# Mutational analysis of a nanobody designed against Hypoxic response protein 1

Target, Hypoxic response protein 1 from Eubacteriales (possibly a single domain): MAYVSEVMNTRVVSVPSHEQVTKAAQLMSEHNIGSIPVVDNGQIKGMLTDRDIVLRCVAEGKDPTHVKVGDIMTTGTVYITPHQSVDDAVRMMSYEQIRRLPVVEDGKLAGIISLADLARMRDHTEVAQAICEISKP

Starting binder, a 119-residue nanobody (VHH): QVQLVESGGGLVQAGGSLRLSCAASGYSISNYRIGWYRQAPGKERELVAGIRSSGSFKYYADSVKGRFTISRDNAKNTVYLQMNSLKPEDTAVYYCAATDEYEPGYRYWGQGTQVTVSS

Here is the predicted structure of the unmutated complex.
Amino acid sequence: MAYVSEVMNTRVVSVPSHEQVTKAAQLMSEHNIGSIPVVDNGQIKGMLTDRDIVLRCVAEGKDPTHVKVGDIMTTGTVYITPHQSVDDAVRMMSYEQIRRLPVVEDGKLAGIISLADLARMRDHTEVAQAICEISKP
Amino acid sequence: QVQLVESGGGLVQAGGSLRLSCAASGYSISNYRIGWYRQAPGKERELVAGIRSSGSFKYYADSVKGRFTISRDNAKNTVYLQMNSLKPEDTAVYYCAATDEYEPGYRYWGQGTQVTVSS
Repeated sequence: MAYVSEVMNTRVVSVPSHEQVTKAAQLMSEHNIGSIPVVDNGQIKGMLTDRDIVLRCVAEGKDPTHVKVGDIMTTGTVYITPHQSVDDAVRMMSYEQIRRLPVVEDGKLAGIISLADLARMRDHTEVAQAICEISKP
Repeated sequence: QVQLVESGGGLVQAGGSLRLSCAASGYSISNYRIGWYRQAPGKERELVAGIRSSGSFKYYADSVKGRFTISRDNAKNTVYLQMNSLKPEDTAVYYCAATDEYEPGYRYWGQGTQVTVSS
């Protein structure tokens, strides 16, 4: 049984809540990711997604250079702990239909786990099933 | 908008059972993904069970698998969490959360109901 702490990526791109939406979008582009943890002084505040930017900034006609990440981020997102199993993380990502899951301990961002990283490292059966579920309409 | 009200919490001895209810108003939950979260003092909020709009896909955290059962009754606009074989570690405030089927995270939250499991 593998634990999340054993496979998570500890080098995590994040943004503070006061940052401009434009900067977050640039980081998403540079790192080829669709979601970024929002972290203030080490404390996880939420996740910002490319969908949040589209729906809560662009579609509302707001200027992303004048909108703060904290104003549009997702705050009810799920987190997992380093001590939970990788199997639980995969089931959670499948159920929540997310590809990137922040790893949190004591309110602090400890890492991030992704289905792409897991697909490269393990038994493809459970990861393949999670990818199929996430890809459903 | 959507309002969620939890009920069924209380004090119970270890090994006992409780059934939590989450009654929704303002919208039909038939198209919503529903989760039960819990938070003990000083700990992170934890998703313990979830049920998708179809009812065919459910999630249970490792800590509660085999003991908890989530179900929905769309006619009553209500989601249930049947909690069996309760342990002191299950002591927490339990929250019902709902969101559109494909929206990440949870948009609507109840006020919570206390569950206390004594030894």

The target site spans a helical face bearing Asp88, Arg91, Met92, Tyr95 and Glu96, a loop from Met73 to Val78, and further helical residues including Arg56 and Glu133. Initially, the binder's CDR1 and CDR2 gather around target Tyr95, while CDR3 lies near target Arg56 and Gly76. Residues are numbered sequentially along each chain, not by an antibody scheme. All structures and binding outcomes here are computed predictions, with none measured experimentally.

Each variant is built on and compared with the baseline, the best design up to that point. Mutations always refer to the binder.

## p.Arg107Met

CDR3 Arg107 starts close to the like-charged target Arg56. If we introduce p.Arg107Met, predicted binding becomes much tighter, and the variant becomes the baseline. Met107 only grazes target Thr75, Gly76 and Thr77, so relief of charge repulsion seems a likelier cause than new packing.

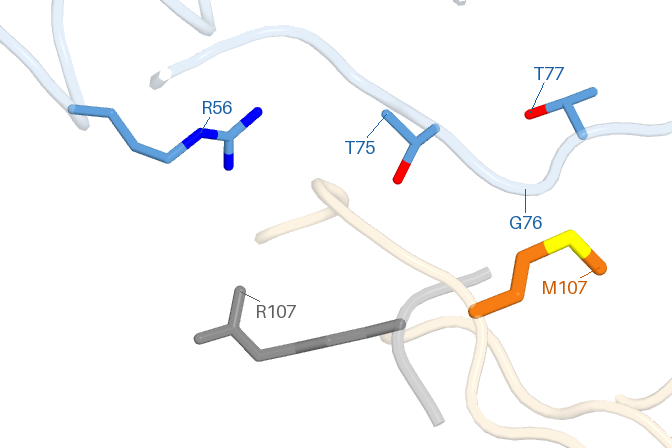
Position 107 in p.Arg107Met, with the old side chain in gray, the new one in orange, and target Arg56, Thr75, Gly76 and Thr77 in blue. In every panel, a dashed line is a polar contact in that particular model; the description keeps to bonds found in a majority of the models.

## p.Gly105Arg

CDR3 Gly105 makes marginal contact with target Arg56, Thr74 and Thr75. Against the baseline, p.Gly105Arg wins on predicted affinity and is carried forward. Arg105 lies against target Arg56, hydrogen-bonds to the backbone of target Asp71 and pairs its main chain with that of target Thr75. Binder Glu103 also gains a salt bridge to target Arg56. These contacts apparently outweigh the cost of bringing two arginines together.

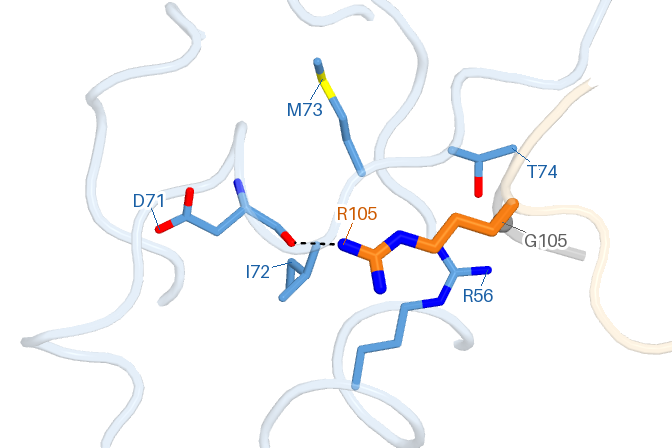
The p.Gly105Arg mutation beside target Arg56 and Asp71 through Thr74.

## p.Arg105Thr

Threonine replaces the binder arginine that contacts target Arg56, Asp71 and Thr75. The predicted consequence for complex formation is a loss, and Arg105 stays. Thr105 touches and hydrogen-bonds to target Arg56, but the bonds to the target backbone disappear, as does the salt bridge from binder Glu103. Threonine is probably too short to reach target Asp71.

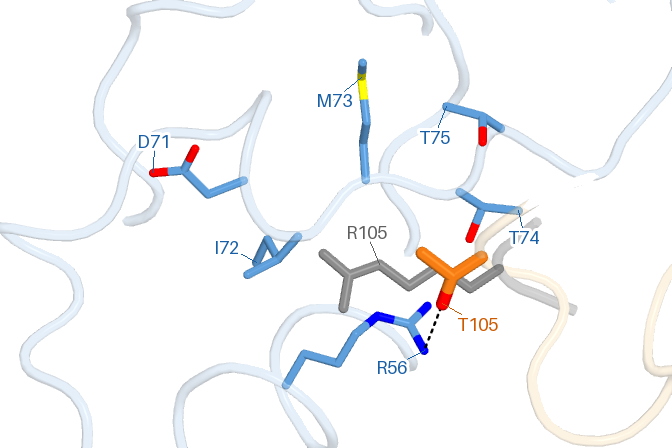
The p.Arg105Thr mutation beside target Arg56 and Asp71 through Thr75.

## p.Arg105Gly/p.Tyr106Arg/p.Met107Arg

In the baseline CDR3, Arg105 engages target Arg56, Asp71 and Thr75, Tyr106 brushes target Thr75, and Met107 rests on target Gly76. The triple variant is expected to bind less avidly than the baseline and is dropped.

Binder Gly105 and Arg106 make only faint contacts, although Arg107 hydrogen-bonds to the backbone of target Gly76 and forms a salt bridge with target Glu96. Undoing both earlier gains plausibly explains the decline, but the contribution of p.Tyr106Arg cannot be separated.

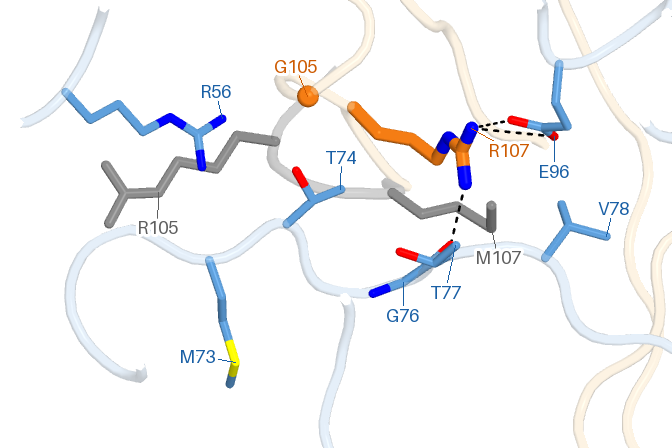
The p.Arg105Gly and p.Met107Arg mutations with target residues including Arg56, Thr74, Gly76 and Glu96.

## p.Phe57Arg

CDR2 Phe57 lies against target Arg91, Ser94, Tyr95 and Glu133. The effect of p.Phe57Arg on modelled binding is a reduction, so the baseline stands.

Arg57 forms a salt bridge with target Glu133 and bonds to the backbone of target Ser94, but approaches the positive target Lys136. It still touches target Tyr95, which nevertheless loses its packing with binder Arg33 and its bond to the backbone of binder Ile34. The new ion pair may not repay these costs.

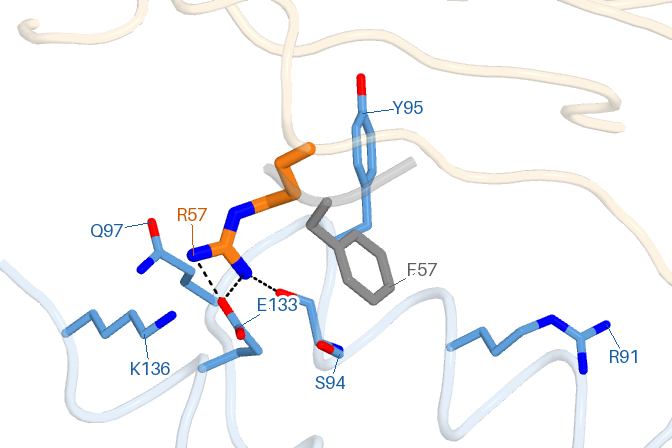
The p.Phe57Arg mutation with target Arg91, Ser94, Tyr95, Gln97, Glu133 and Lys136.

## p.Met107Gln

Binder Met107, resting on target Gly76, is exchanged for a polar residue of similar size. This mutation greatly weakens predicted binding and is discarded. The variant cannot be placed reliably on the target, so its contacts are unknown. One tentative reading is that position 107 needs nonpolar character as well as the absence of positive charge.

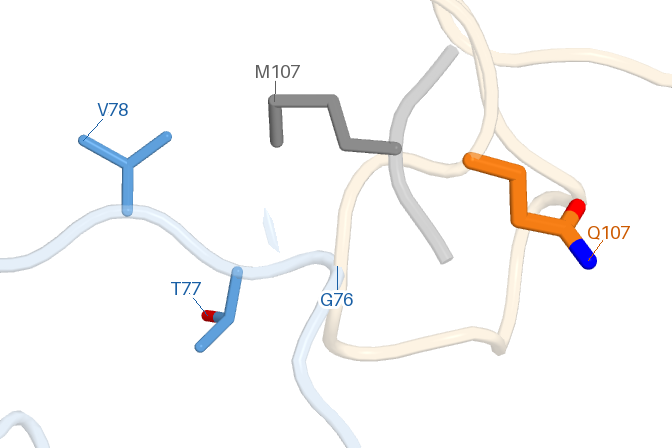
The p.Met107Gln variant superimposed on the earlier design's pose, with target Gly76, Thr77 and Val78.

## p.Gly35Arg/p.Tyr59Phe/p.Met107Tyr

CDR1 Gly35 bonds through its backbone to target Tyr95. CDR2 Tyr59 hydrogen-bonds to target Asp88 and covers target Arg91, Met92 and Tyr95, while binder Met107 meets target Gly76. If we introduce all three mutations, predicted binding becomes much looser, and none is kept.

Binder Phe59 retains most of the packing but has no hydroxyl for target Asp88. Binder Arg35 pairs with target Glu96, and binder Tyr107 touches target Gly76 and Val78. The missing hydroxyl and the bulkier residue at 107 are both possible causes, though neither is tested alone.

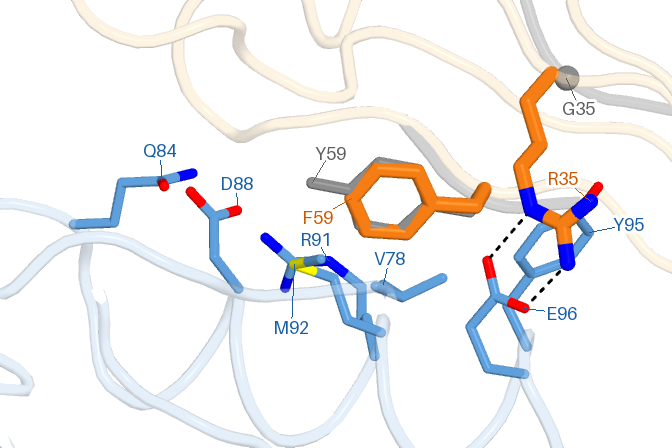
The p.Tyr59Phe and p.Gly35Arg mutations with target residues including Asp88, Arg91, Met92, Tyr95 and Glu96.

## p.Arg33Lys

CDR1 Arg33 leans on target Tyr95 and Glu96. Against the baseline, p.Arg33Lys ties on computed affinity and is not adopted. Lys33 keeps the contact with target Tyr95 and forms a salt bridge with target Glu96, suggesting that either long, positive side chain suits this position.

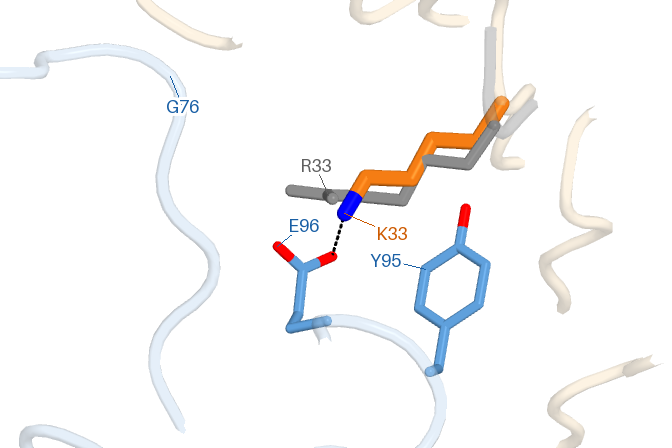
The p.Arg33Lys mutation with target Gly76, Tyr95 and Glu96.

## p.Gly35Arg

Binder Gly35, whose backbone bonds to target Tyr95, is now mutated alone. The variant is expected to bind about as well as the baseline, which is retained.

Arg35 forms a salt bridge with target Glu96 and contacts target Val78 and Tyr95, which lose their respective contacts with binder Tyr37 and Leu47. Gains and losses may therefore cancel. The result also suggests that the large decline with p.Gly35Arg/p.Tyr59Phe/p.Met107Tyr involves at least one of the other two mutations.

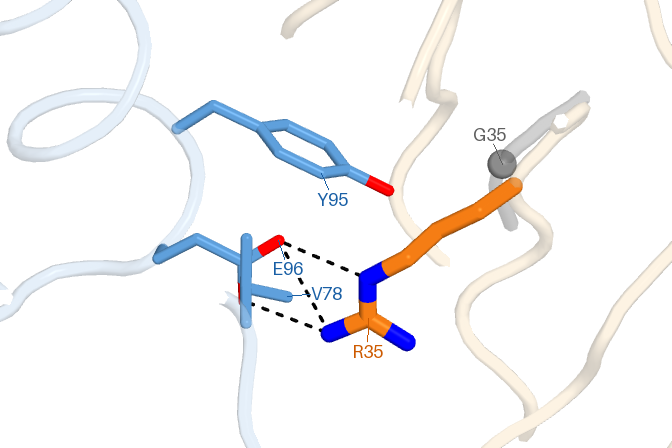
The p.Gly35Arg mutation with target Val78, Tyr95 and Glu96.

## p.Ser56Val

CDR2 Ser56 sits at the edge of the interface, skimming target Glu133 and Lys136. The effect of p.Ser56Val on predicted binding is a large reduction, and serine stays. Val56 has no persistent target contact. Elsewhere, binder Glu44 and Arg105 lose hydrogen bonds to the backbones of target Asp106 and Thr75, respectively. The local contacts do not explain so large an effect.

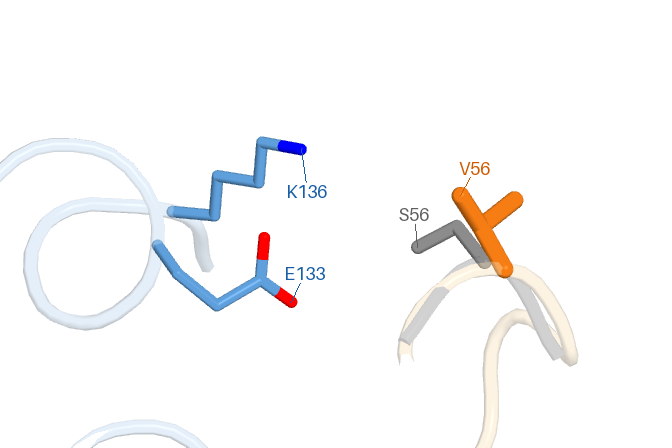
The p.Ser56Val mutation with target Glu133 and Lys136.

## p.Ile29Phe/p.Tyr32Leu/p.Glu103Lys

CDR1 Ile29 and Tyr32 have no lasting contact with the target, whereas CDR3 Glu103 forms a salt bridge with target Arg56. Together, the mutations strengthen predicted binding, and all three enter the baseline.

Binder Phe29 and Leu32 remain off the interface, and Lys103 only brushes target Arg51, Leu55 and Arg56. However, binder Tyr102 now meets target Pro137, and the backbone of binder Pro104 bonds to target Arg56 and Thr74. CDR3 may settle better despite losing the salt bridge, but no single mutation can be credited.

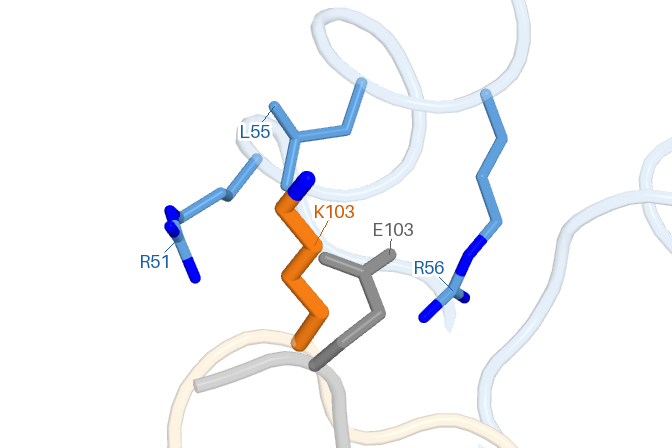
The p.Glu103Lys mutation with target Arg51, Leu55 and Arg56.

## p.Pro104Arg

CDR3 Pro104 uses its backbone to bond with target Arg56 and Thr74. For complex formation, p.Pro104Arg is predicted to make little difference, and proline is retained. Arg104 instead pairs its main chain with target Thr75 and Gly76 and forms a salt bridge with target Glu96, against which binder Arg33 no longer packs. This looks like an even exchange of polar contacts.

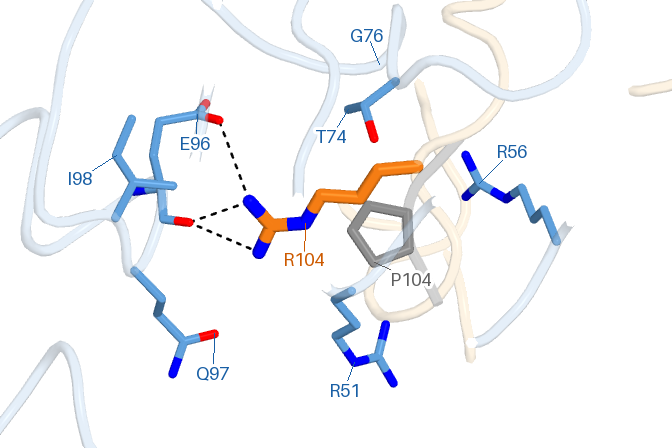
The p.Pro104Arg mutation with target residues including Arg56, Thr74, Gly76 and Glu96.

## p.Arg33Lys/p.Phe57Arg/p.Pro104Arg

Binder Arg33 contacts target Tyr95 and Glu96; Phe57 contacts target Ser94, Tyr95 and Glu133; and Pro104 bonds to target Arg56 and Thr74. The combined variant is expected to bind about as well as the baseline and is not carried forward.

Binder Lys33 and Arg104 both form salt bridges with target Glu96, as Arg57 does with target Glu133. The earlier penalty for p.Phe57Arg is not evident, perhaps because the accompanying mutations compensate, although the contacts do not establish how.

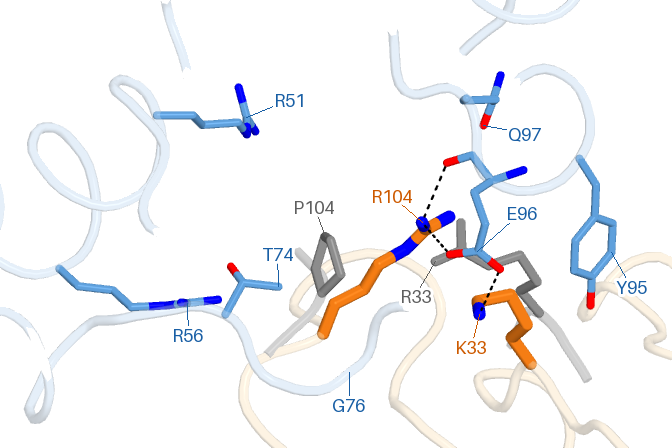
The p.Pro104Arg and p.Arg33Lys mutations with target residues including Arg56, Gly76, Tyr95 and Glu96.

## p.Ile34Met/p.Glu101Asp/p.Arg105Gly

The backbone of binder Ile34 bonds to target Tyr95, Glu101 grazes target Gln97, and Arg105 engages target Arg56, Asp71, Thr75 and Gly76. This combination greatly weakens modelled binding and is discarded.

Binder Met34 and Asp101 keep their predecessors' contacts, but Gly105 has only a backbone bond to target Glu96. The binder shifts position, and its Tyr37 and Leu47 leave target Val78. Loss of Arg105 is the likeliest cause, consistent with its other replacements, although it is not isolated here.

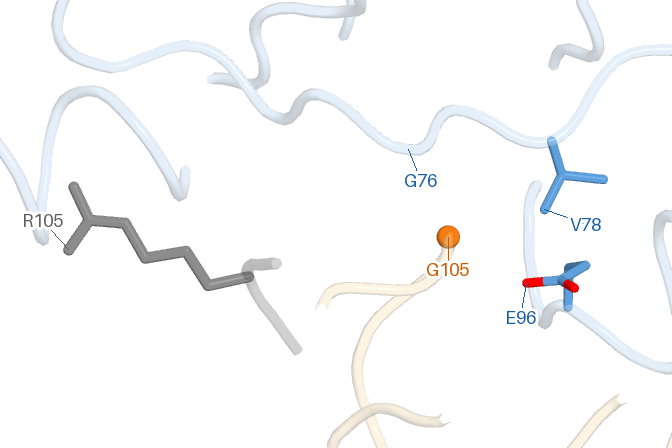
The p.Arg105Gly mutation, with the previous binder superimposed on the new pose, beside target Gly76, Val78 and Glu96.

## p.Arg33Lys/p.Ile34Val/p.Phe57Arg

Binder Arg33, Ile34 and Phe57 all contact target Tyr95, with Arg33 also reaching target Glu96 and Phe57 target Ser94 and Glu133. If we introduce these mutations, predicted binding becomes looser, so the baseline stands.

Binder Lys33 and Arg57 pair with target Glu96 and Glu133, respectively. Target Tyr95, however, loses the backbone bond from binder position 34 and packing from positions 47 and 57. A less complete enclosure of this ring may contribute, though the earlier triple containing p.Pro104Arg tolerates similar losses.

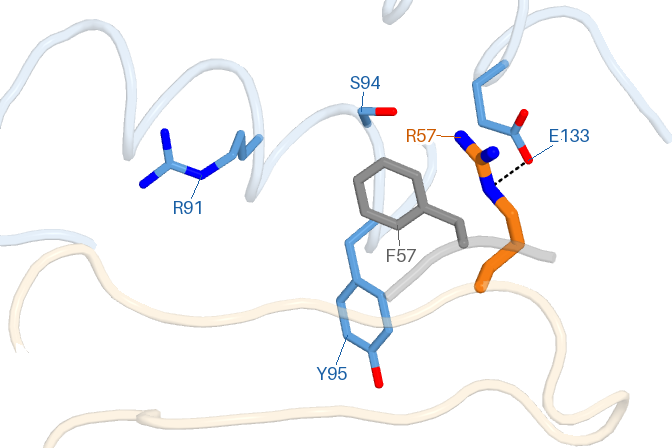
The p.Phe57Arg mutation of this combination with target Arg91, Ser94, Tyr95 and Glu133.

## p.Phe57Arg on the updated baseline

Binder Phe57, lying against target Ser94, Tyr95 and Glu133, is again mutated alone. The predicted consequence for complex formation is a large loss, and phenylalanine is retained.

Arg57 once more pairs with target Glu133, bonds to the backbone of target Ser94 and touches target Tyr95. As before, binder Arg33 and Ile34 lose contacts with that tyrosine, and now binder Tyr37 also leaves target Val78. The repetition suggests that the phenyl ring helps keep the surrounding interface seated.

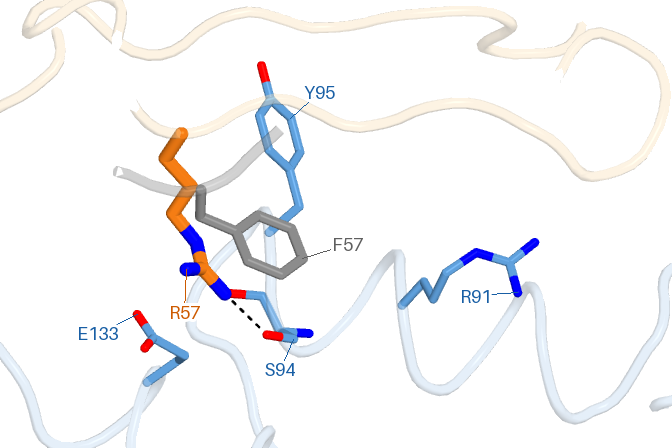
The single p.Phe57Arg mutation with target Arg91, Ser94, Tyr95 and Glu133.

## Final design: p.Ile29Phe/p.Tyr32Leu/p.Glu103Lys/p.Gly105Arg/p.Arg107Met

The best design overall carries these five mutations. It is predicted to bind far better than the starting nanobody, and its interface is modelled with confidence.

Final sequence: QVQLVESGGGLVQAGGSLRLSCAASGYSFSNLRIGWYRQAPGKERELVAGIRSSGSFKYYADSVKGRFTISRDNAKNTVYLQMNSLKPEDTAVYYCAATDEYKPRYMYWGQGTQVTVSS

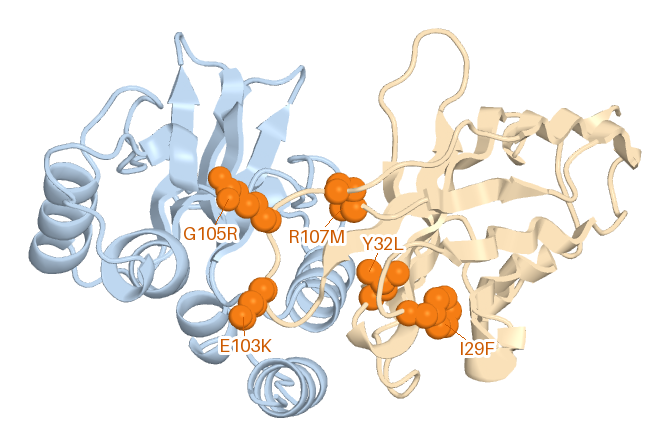
The whole final complex, with the target in pale blue, the binder in pale orange and side chains that differ from the start as orange spheres.

## What the predictions favor for this target

The predictions favor a binder that surrounds target Tyr95, here using Arg33, Leu47, Arg52, Phe57, Tyr59 and the backbone of Ile34. Binder position 33 accepts arginine or lysine beside target Glu96, while position 57 generally prefers phenylalanine to arginine. Binder Tyr59 offers a hydroxyl to target Asp88 and seems worth keeping, although the evidence comes from a combined variant.

In CDR3, the favored residues are arginine at 105, long enough to reach the backbone of target Asp71, and flexible, nonpolar methionine at 107, against target Gly76. Binder Phe29, Leu32 and Lys103 are supported only as a group.

The predictions argue against short residues at binder position 105, arginine or glutamine at 107, and valine at 56. They also give no reason to add salt bridges for their own sake: arginines at binder positions 35, 57 and 104 each form one, yet each displaces existing contacts and none improves predicted binding.